The target is the bacterial integration host factor subunit alpha.

Target sequence: MTLTKAHIVEALFAQNIFTKPESAQIIDTLFELIKQSLQNGEEVLIRGFGKFSVREKQGRRGRNPQTGEQMTLAPRKVVTYKCSNVLRAGMNGRDE

Starting antibody Fv, numbered sequentially along each chain: VH: EVKLLESGPGLVAPSESLSITCTISGFLNIFSEVSWIRQPPGKGLEWLGVIILLDFKRFNSLFKSRLSITRDNSKSQVFLEMDSLQTDDTAMYYCAKADLDIPMAYWGQGTSVTVSS VL: EIVMTQSPKFMSTSIGDRVNITCKATQNVGNFLTWYQQKPGQSPQALIFLASLRNTGVPARFTGSGSGTDFTLTINNVKSEDLADYFCLQHYNPEWTFGSGTKLEIK

Folding the sequences together gives this model.
């Protein structure tokens, strides 16, 4: 089963604290905060879970697959994730 | 790289308040965790409190009634306020930022606070 | 509050020696224990996290062991640059607490 945003919203709603629309808005707001931080080149750190970082990959020479001509690939930003050791231990069935 | 710098008043009279600013040269956002720690002269480390995810706060209960921790993410600053200082509050005060599995991974150089009449 | 009892308070040792510094918790803290080193005139630096994992750049001669309530920092082949105060920190349950510290001197 793939965990989706809708599943997370249902789980929050099941706590009987918020309405269904409120639960959806809370989850949407969380992901918007994550996106805004990453778009600004900032880390998203959740201790015990992991860390999202933004790294710029340098431009480099490439080849147009249609024509075979050389071309320059532009620099771009990528998001990387580093898993916490707590989560990694849980995934492998060990507390280290 | 992540660098932290504490800035405080240096000298404070007894019964007055302390304000220290921690400026972080990297970024600070709602997901960041920043602790305050102090060290009296010749003594050990005392954890004072932390501001964590979504501005939740946790405090050392010995200081909780006198402490406030807040932050301004747009200025990359975290603030410590402490009320009713006495001479035994004389210490080096540090801020420290978490990374992944380490709750106080990056430390500032500290700022010295002396409480004296 | 979880109290961390650290021993010894003071240790004088020679270059090349093996040193053990211990922390004992009043409650089970799992492996949520970090060892810090503070050299004279400097801020603390994290050496060992999650009881046994070395932080980036920490020499292999520093090792951490233990879990639950009893923890040990071992320094093998002590060097002159190891002159420092050493502190454990439990971070299992807020309030977080430091051990009282161990001053390591080199003869």

All structures and binding outcomes here are computed, and none has been measured.

Round 1 swaps VL asparagine 31 to phenylalanine, and the predicted effect on binding is strongly positive. The asparagine only grazes the target's Glu96, whereas the ring packs against Arg94 (residues without VH or VL are the target's). VL Leu50 also gains a backbone hydrogen bond to Arg94 and contact with Asn85. Aromatic rings pair well with arginine, which may explain the gain. This design becomes the template, the base for further swaps.

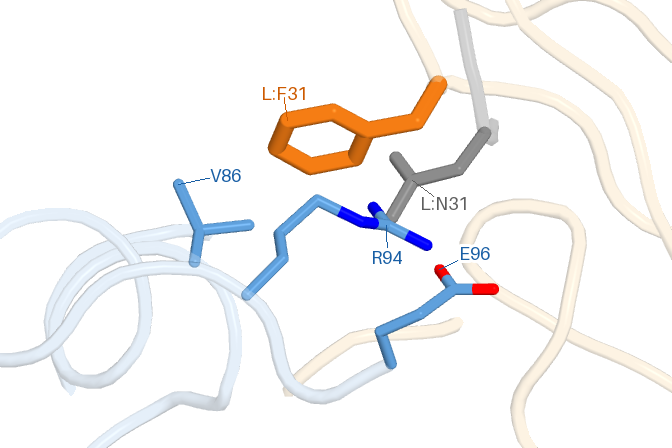
VL asparagine 31 to phenylalanine near Val86, Arg94 and Glu96, with the old side chain gray, the new one orange and target residues blue. Throughout, dashed lines are the polar contacts of just the one model drawn; the description keeps to bonds found in a majority of the models.

When round 2 changes VH leucine 53 to isoleucine and VL phenylalanine 31 to isoleucine, predicted affinity falls. Neither residue at VH 53 touches the target steadily. VL Ile31 loses the ring's packing on Arg94, and VL Leu50 loses its hydrogen bond there, suggesting that hydrophobicity alone is not enough at VL 31. The template stays.

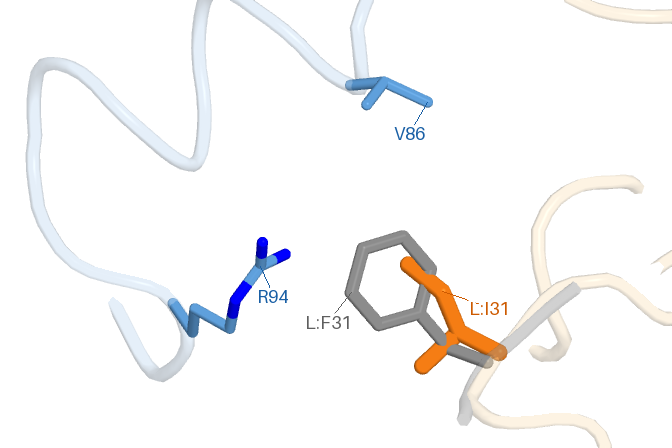
VL phenylalanine 31 to isoleucine, with Val86 and Arg94.

With VH phenylalanine 27 to leucine and VL leucine 50 to arginine in round 3, predicted binding comes out far weaker, and no reliable pose emerges. In the template, VH Phe27 rests on Glu42 and Glu43, and VL Leu50 on Asn85 and Val86. A positive charge near Arg94 may be unwelcome, though either swap could be responsible. Both are dropped.

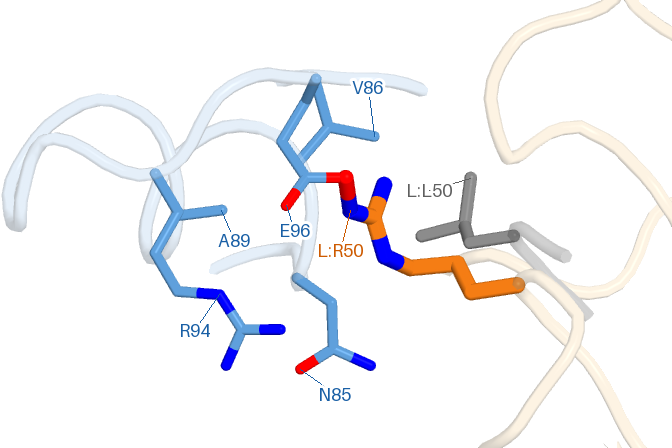
VL leucine 50 to arginine among Asn85, Val86, Ala89, Arg94 and Glu96.

Taken on its own in round 4, VH asparagine 29 to tyrosine appears to disfavor binding heavily in the prediction. The asparagine hydrogen-bonds to Glu42 and the backbone of Glu43, while the variant cannot be placed with confidence. A bulky ring probably cannot reproduce the small amide's fit against this loop, so the asparagine stays.

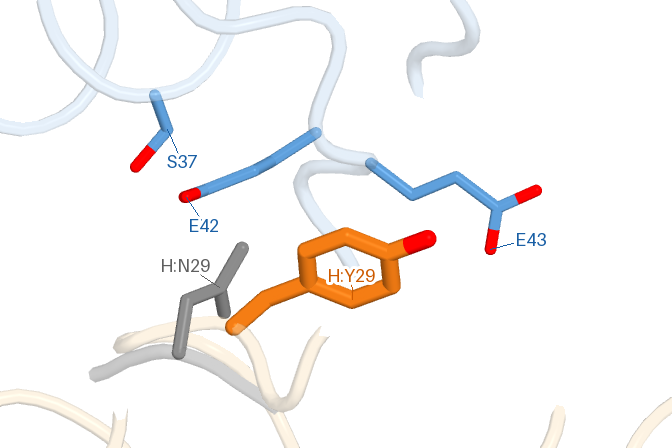
VH asparagine 29 to tyrosine beside Ser37, Glu42 and Glu43.

Round 5 pairs VH phenylalanine 31 to tryptophan with VL leucine 50 to glycine, and computed engagement improves. The tryptophan keeps the packing on Leu33, Ile34 and Val44, reaches Leu30, and hydrogen-bonds to Ser37, which phenylalanine's ring cannot do. The glycine gives up side-chain packing but retains the backbone bond to Arg94.

Elsewhere, VH Leu54 meets Leu33, VH Leu100 bonds to the Gly48 backbone, and VH Asp101 to the Val86 backbone. The VH Asn29 bond to Glu42, the VH Asp99 salt bridge to Lys51 and the VL Phe32 contact with Val86 disappear. The credit cannot be divided, and both swaps enter the template.

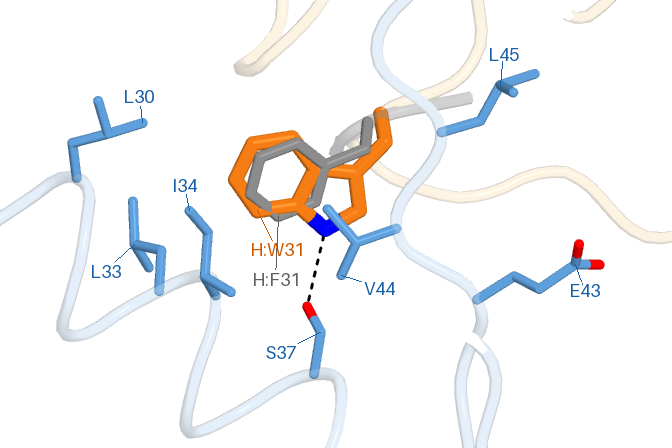
VH phenylalanine 31 to tryptophan among Leu30, Leu33, Ile34, Ser37, Glu43, Val44 and Leu45.

In round 6, VH leucine 53 to proline with VH leucine 100 to isoleucine is predicted to enhance affinity. VH 53 still has no lasting contact. Like the leucine, VH Ile100 packs on Leu45, Gly50, Lys51, Lys82 and Ser84 and bonds backbone to backbone with Gly48. VH Asp101 trades a hydrogen bond to Asn85 for one to Ser84. These contacts hardly explain the gain, although proline and the branched isoleucine might stiffen their loops. Both are carried forward.

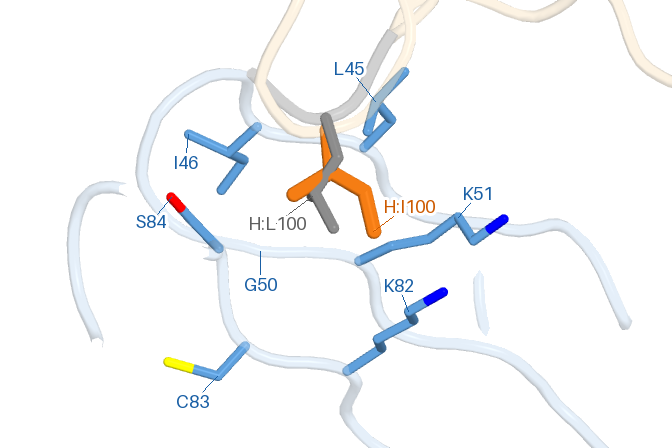
VH leucine 100 to isoleucine, with Leu45, Ile46, Gly50, Lys51 and Lys82 to Ser84.

Round 7 swaps VH glutamate 33 to glutamine and VH aspartate 101 to glutamate. The predicted effect is strongly negative, leaving no trustworthy pose. Glutamine lacks the charge for the salt bridge from VH Glu33 to Arg47. Glutamate may be too long to bond with Ser84 and the Asn85 and Val86 backbone as VH Asp101 does. Either could account for the loss, and neither is kept.

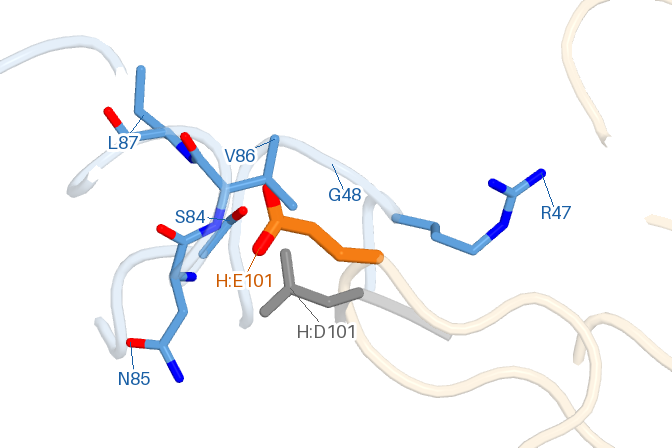
VH aspartate 101 to glutamate, laid onto the template's pose, with Arg47, Gly48 and Ser84 to Leu87.

When round 8 introduces VH isoleucine 100 to valine and VH aspartate 101 to asparagine, modelled affinity drops. The smaller valine keeps Gly48, Gly50 and Ser84 but loses Leu45, Lys51 and Lys82. The asparagine preserves the backbone bonds to Asn85 and Val86 but not the bond to Ser84. Reduced packing and lost charge may both contribute. The template is unchanged.

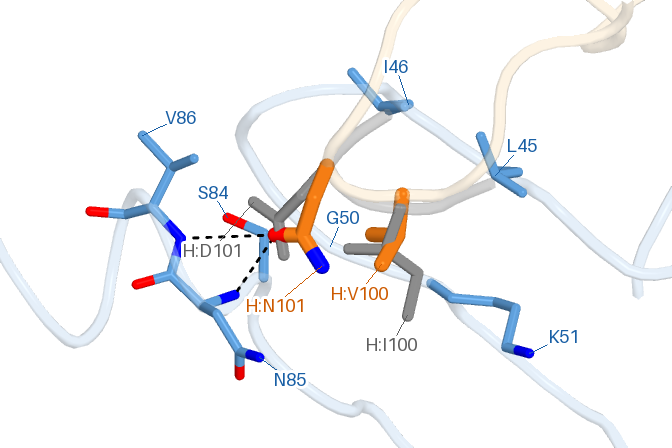
VH isoleucine 100 to valine and aspartate 101 to asparagine, with Leu45, Ile46, Gly50, Lys51 and Ser84 to Val86.

With VH isoleucine 100 to leucine and VL leucine 53 to lysine in round 9, computed binding comes out weaker than the template's. VH Leu100 touches the same residues as the isoleucine, but VH Asp101 shifts its bond from Ser84 back to Asn85. VL Lys53 leaves Val86 for Glu96, and VL Phe49 and VH Asp101 also stop packing on Val86. Uncovering that hydrophobic residue is a plausible cost. Both swaps are discarded.

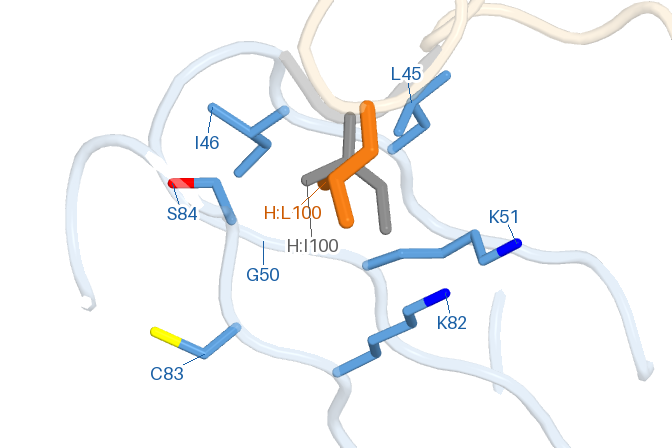
VH isoleucine 100 to leucine, with Leu45, Ile46, Gly50, Lys51 and Lys82 to Ser84.

By itself in round 10, VH aspartate 101 to isoleucine is predicted to disfavor binding sharply, with no dependable pose. A hydrocarbon side chain cannot accept hydrogen bonds from Ser84 or the Asn85 and Val86 backbone. This single swap suggests that the aspartate's polar grip is central, and the aspartate remains.

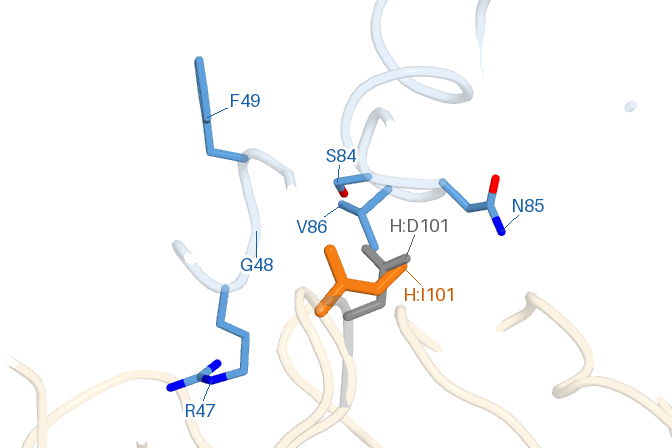
VH aspartate 101 to isoleucine, laid onto the template's pose, with Arg47 to Phe49 and Ser84 to Val86.

Round 11 combines VH isoleucine 100 to valine with VH aspartate 101 to lysine, and predicted engagement is greatly reduced. The model finds no convincing placement. The same valine held a pose alongside asparagine in round 8, which points to the lysine: a long, positive hydrogen-bond donor where a short acceptor seems to fit. The template stands.

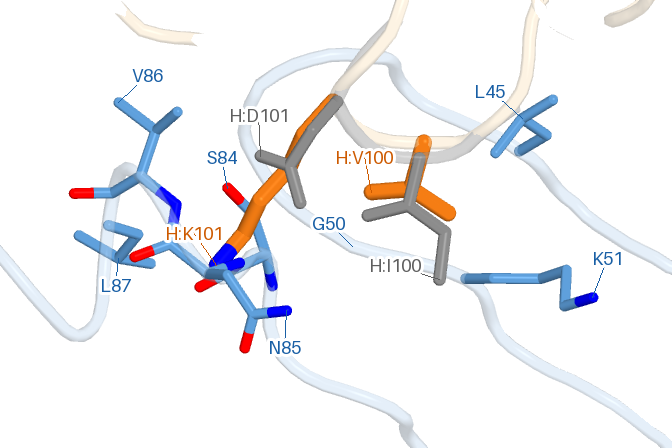
VH isoleucine 100 to valine and aspartate 101 to lysine, laid onto the template's pose, with Leu45, Gly50, Lys51 and Ser84 to Leu87.

In round 12, VH glutamate 33 to aspartate with VH isoleucine 102 to threonine is predicted to cut affinity severely. The shorter acid keeps the salt bridge to Arg47 but no longer packs against it, while either residue at VH 102 only brushes Arg47. VH Ile100 loses Lys51, and VH Asp101 exchanges its Ser84 bond for Asn85. Reach may matter as well as charge, but these modest changes do not fully explain so large a drop. Neither swap is adopted.

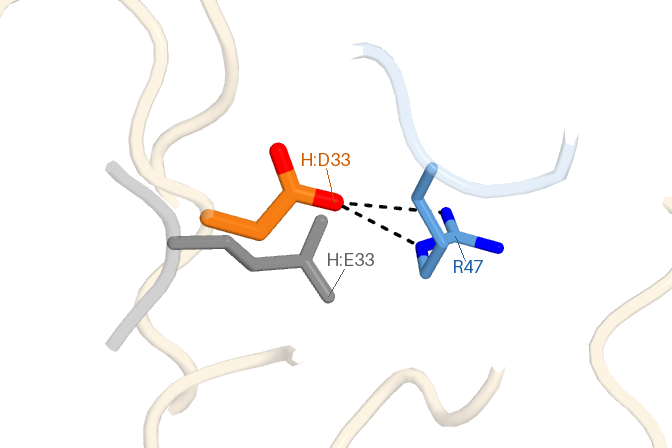
VH glutamate 33 to aspartate beside Arg47.

Round 13 swaps VH isoleucine 102 to glutamate and VL phenylalanine 31 to glutamine, and the predicted effect is about neutral. VH 102 remains at the fringe of Arg47. VL Gln31 replaces ring packing with hydrogen bonds to Arg94 and the Asp95 backbone, so polar contact may be another way to hold this loop. With no clear gain, the template stays.

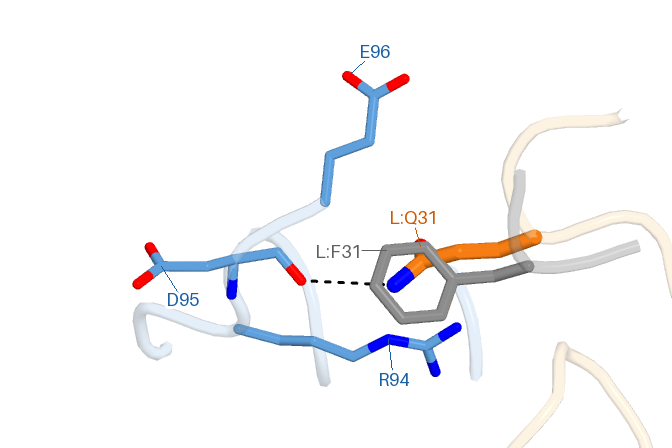
VL phenylalanine 31 to glutamine, with Arg94, Asp95 and Glu96.

When round 14 applies VH tryptophan 31 to phenylalanine and VL glycine 50 to leucine, expected affinity falls. The phenylalanine covers the same hydrophobic patch without the Ser37 bond. VH Ile100 loses Leu45, and VH Asp101 loses its bonds to Ser84 and the Val86 backbone. Regained contacts, including VL Leu50 packing on Asn85 and Val86 and the VH Asp99 salt bridge, apparently do not compensate. This reversal supports the round 5 pair, which remains, without separating its members.

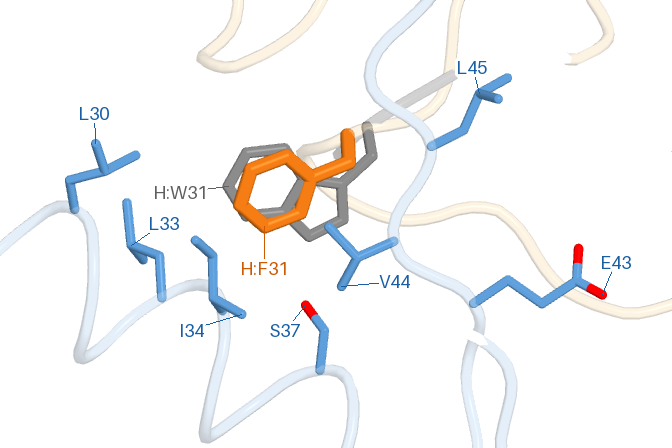
VH tryptophan 31 to phenylalanine among Leu30, Leu33, Ile34, Ser37, Glu43, Val44 and Leu45.

With VH tryptophan 31 to leucine and VL serine 52 to threonine in round 15, modelled binding comes out much weaker. The leucine reaches Ile34 and Val44 but loses Leu30, Leu33 and Ser37, although VH Ile30 now touches Leu33. VL 52 hardly meets Arg94 in either form, so an underfilled hydrophobic patch is the likelier cause. Both swaps are set aside.

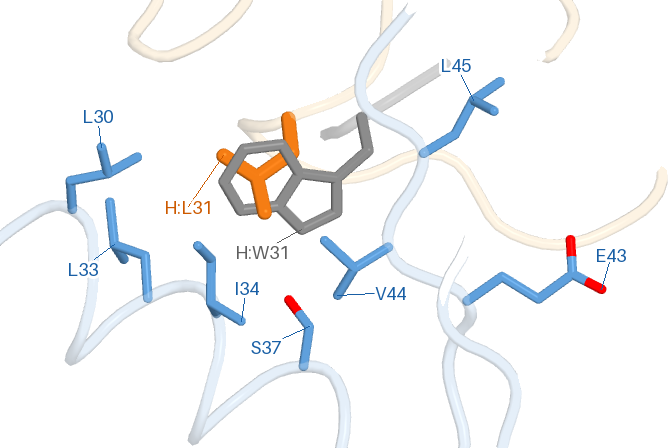
VH tryptophan 31 to leucine among Leu30, Leu33, Ile34, Ser37, Glu43, Val44 and Leu45.

Taken together in round 16, VH aspartate 99 to glutamate and VL leucine 53 to asparagine appear to disfavor binding in the prediction. The longer acid forms a salt bridge with Lys51, where the aspartate only skims Leu45 and Arg47. However, VL Asn53 loses Val86, VH Asp101 loses its Ser84 bond and Val86 packing, and VL Gly50 releases Arg94. As in round 9, a polar residue at VL 53 accompanies poorer cover of Val86, which may outweigh the new bridge. The template holds.

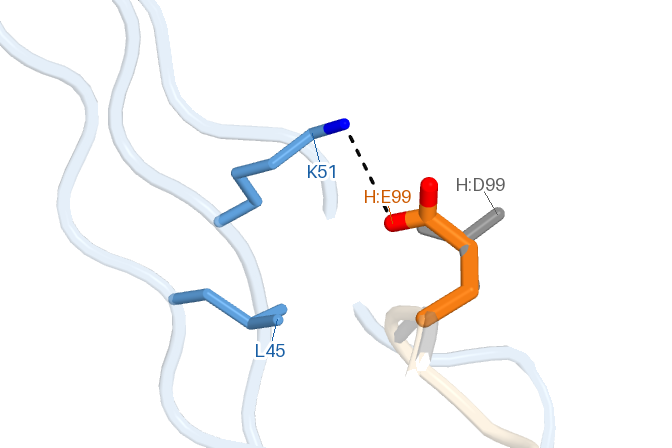
VH aspartate 99 to glutamate, with Leu45 and Lys51.

The best design is the template from round 6, predicted to bind far better than the start and with a confidently modelled interface. It carries VH Trp31, Pro53 and Ile100, and VL Phe31 and Gly50.

Final sequence: VH: EVKLLESGPGLVAPSESLSITCTISGFLNIWSEVSWIRQPPGKGLEWLGVIIPLDFKRFNSLFKSRLSITRDNSKSQVFLEMDSLQTDDTAMYYCAKADIDIPMAYWGQGTSVTVSS VL: EIVMTQSPKFMSTSIGDRVNITCKATQNVGFFLTWYQQKPGQSPQALIFGASLRNTGVPARFTGSGSGTDFTLTINNVKSEDLADYFCLQHYNPEWTFGSGTKLEIK

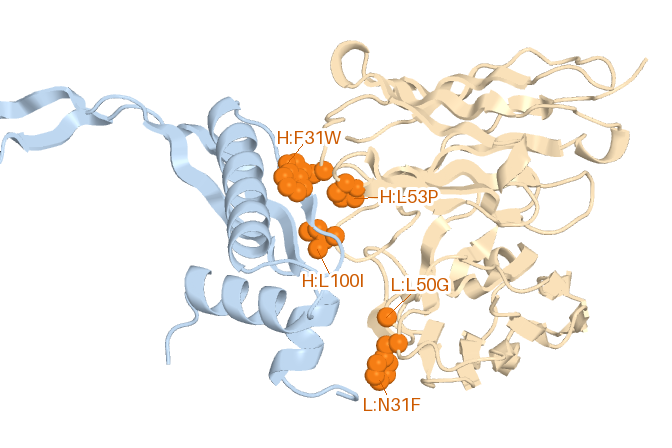
The final complex, with the target pale blue, the binder pale orange and side chains that differ from the start as orange spheres.

The predictions favor a large aromatic at VH 31, preferably tryptophan, covering Leu30, Leu33, Ile34 and Val44 and bonding to Ser37. They favor isoleucine at VH 100 against the strands around Gly50, and aspartate at VH 101 to grip Ser84 through Val86. Arg47 appears to want the charge and length of glutamate at VH 33, and the Glu43 backbone a small amide at VH 29. Arg94 suits phenylalanine, or perhaps glutamine, at VL 31, with glycine at VL 50, while Val86 favors hydrophobic cover from VL Phe49 and Leu53.

They argue against tyrosine at VH 29, smaller residues at VH 31 or 100, hydrophobic, longer or positive residues at VH 101, arginine at VL 50, and polar residues at VL 53. Most of these preferences rest on paired swaps, so the firmest are the single-swap results at VL 31, VH 29 and VH 101.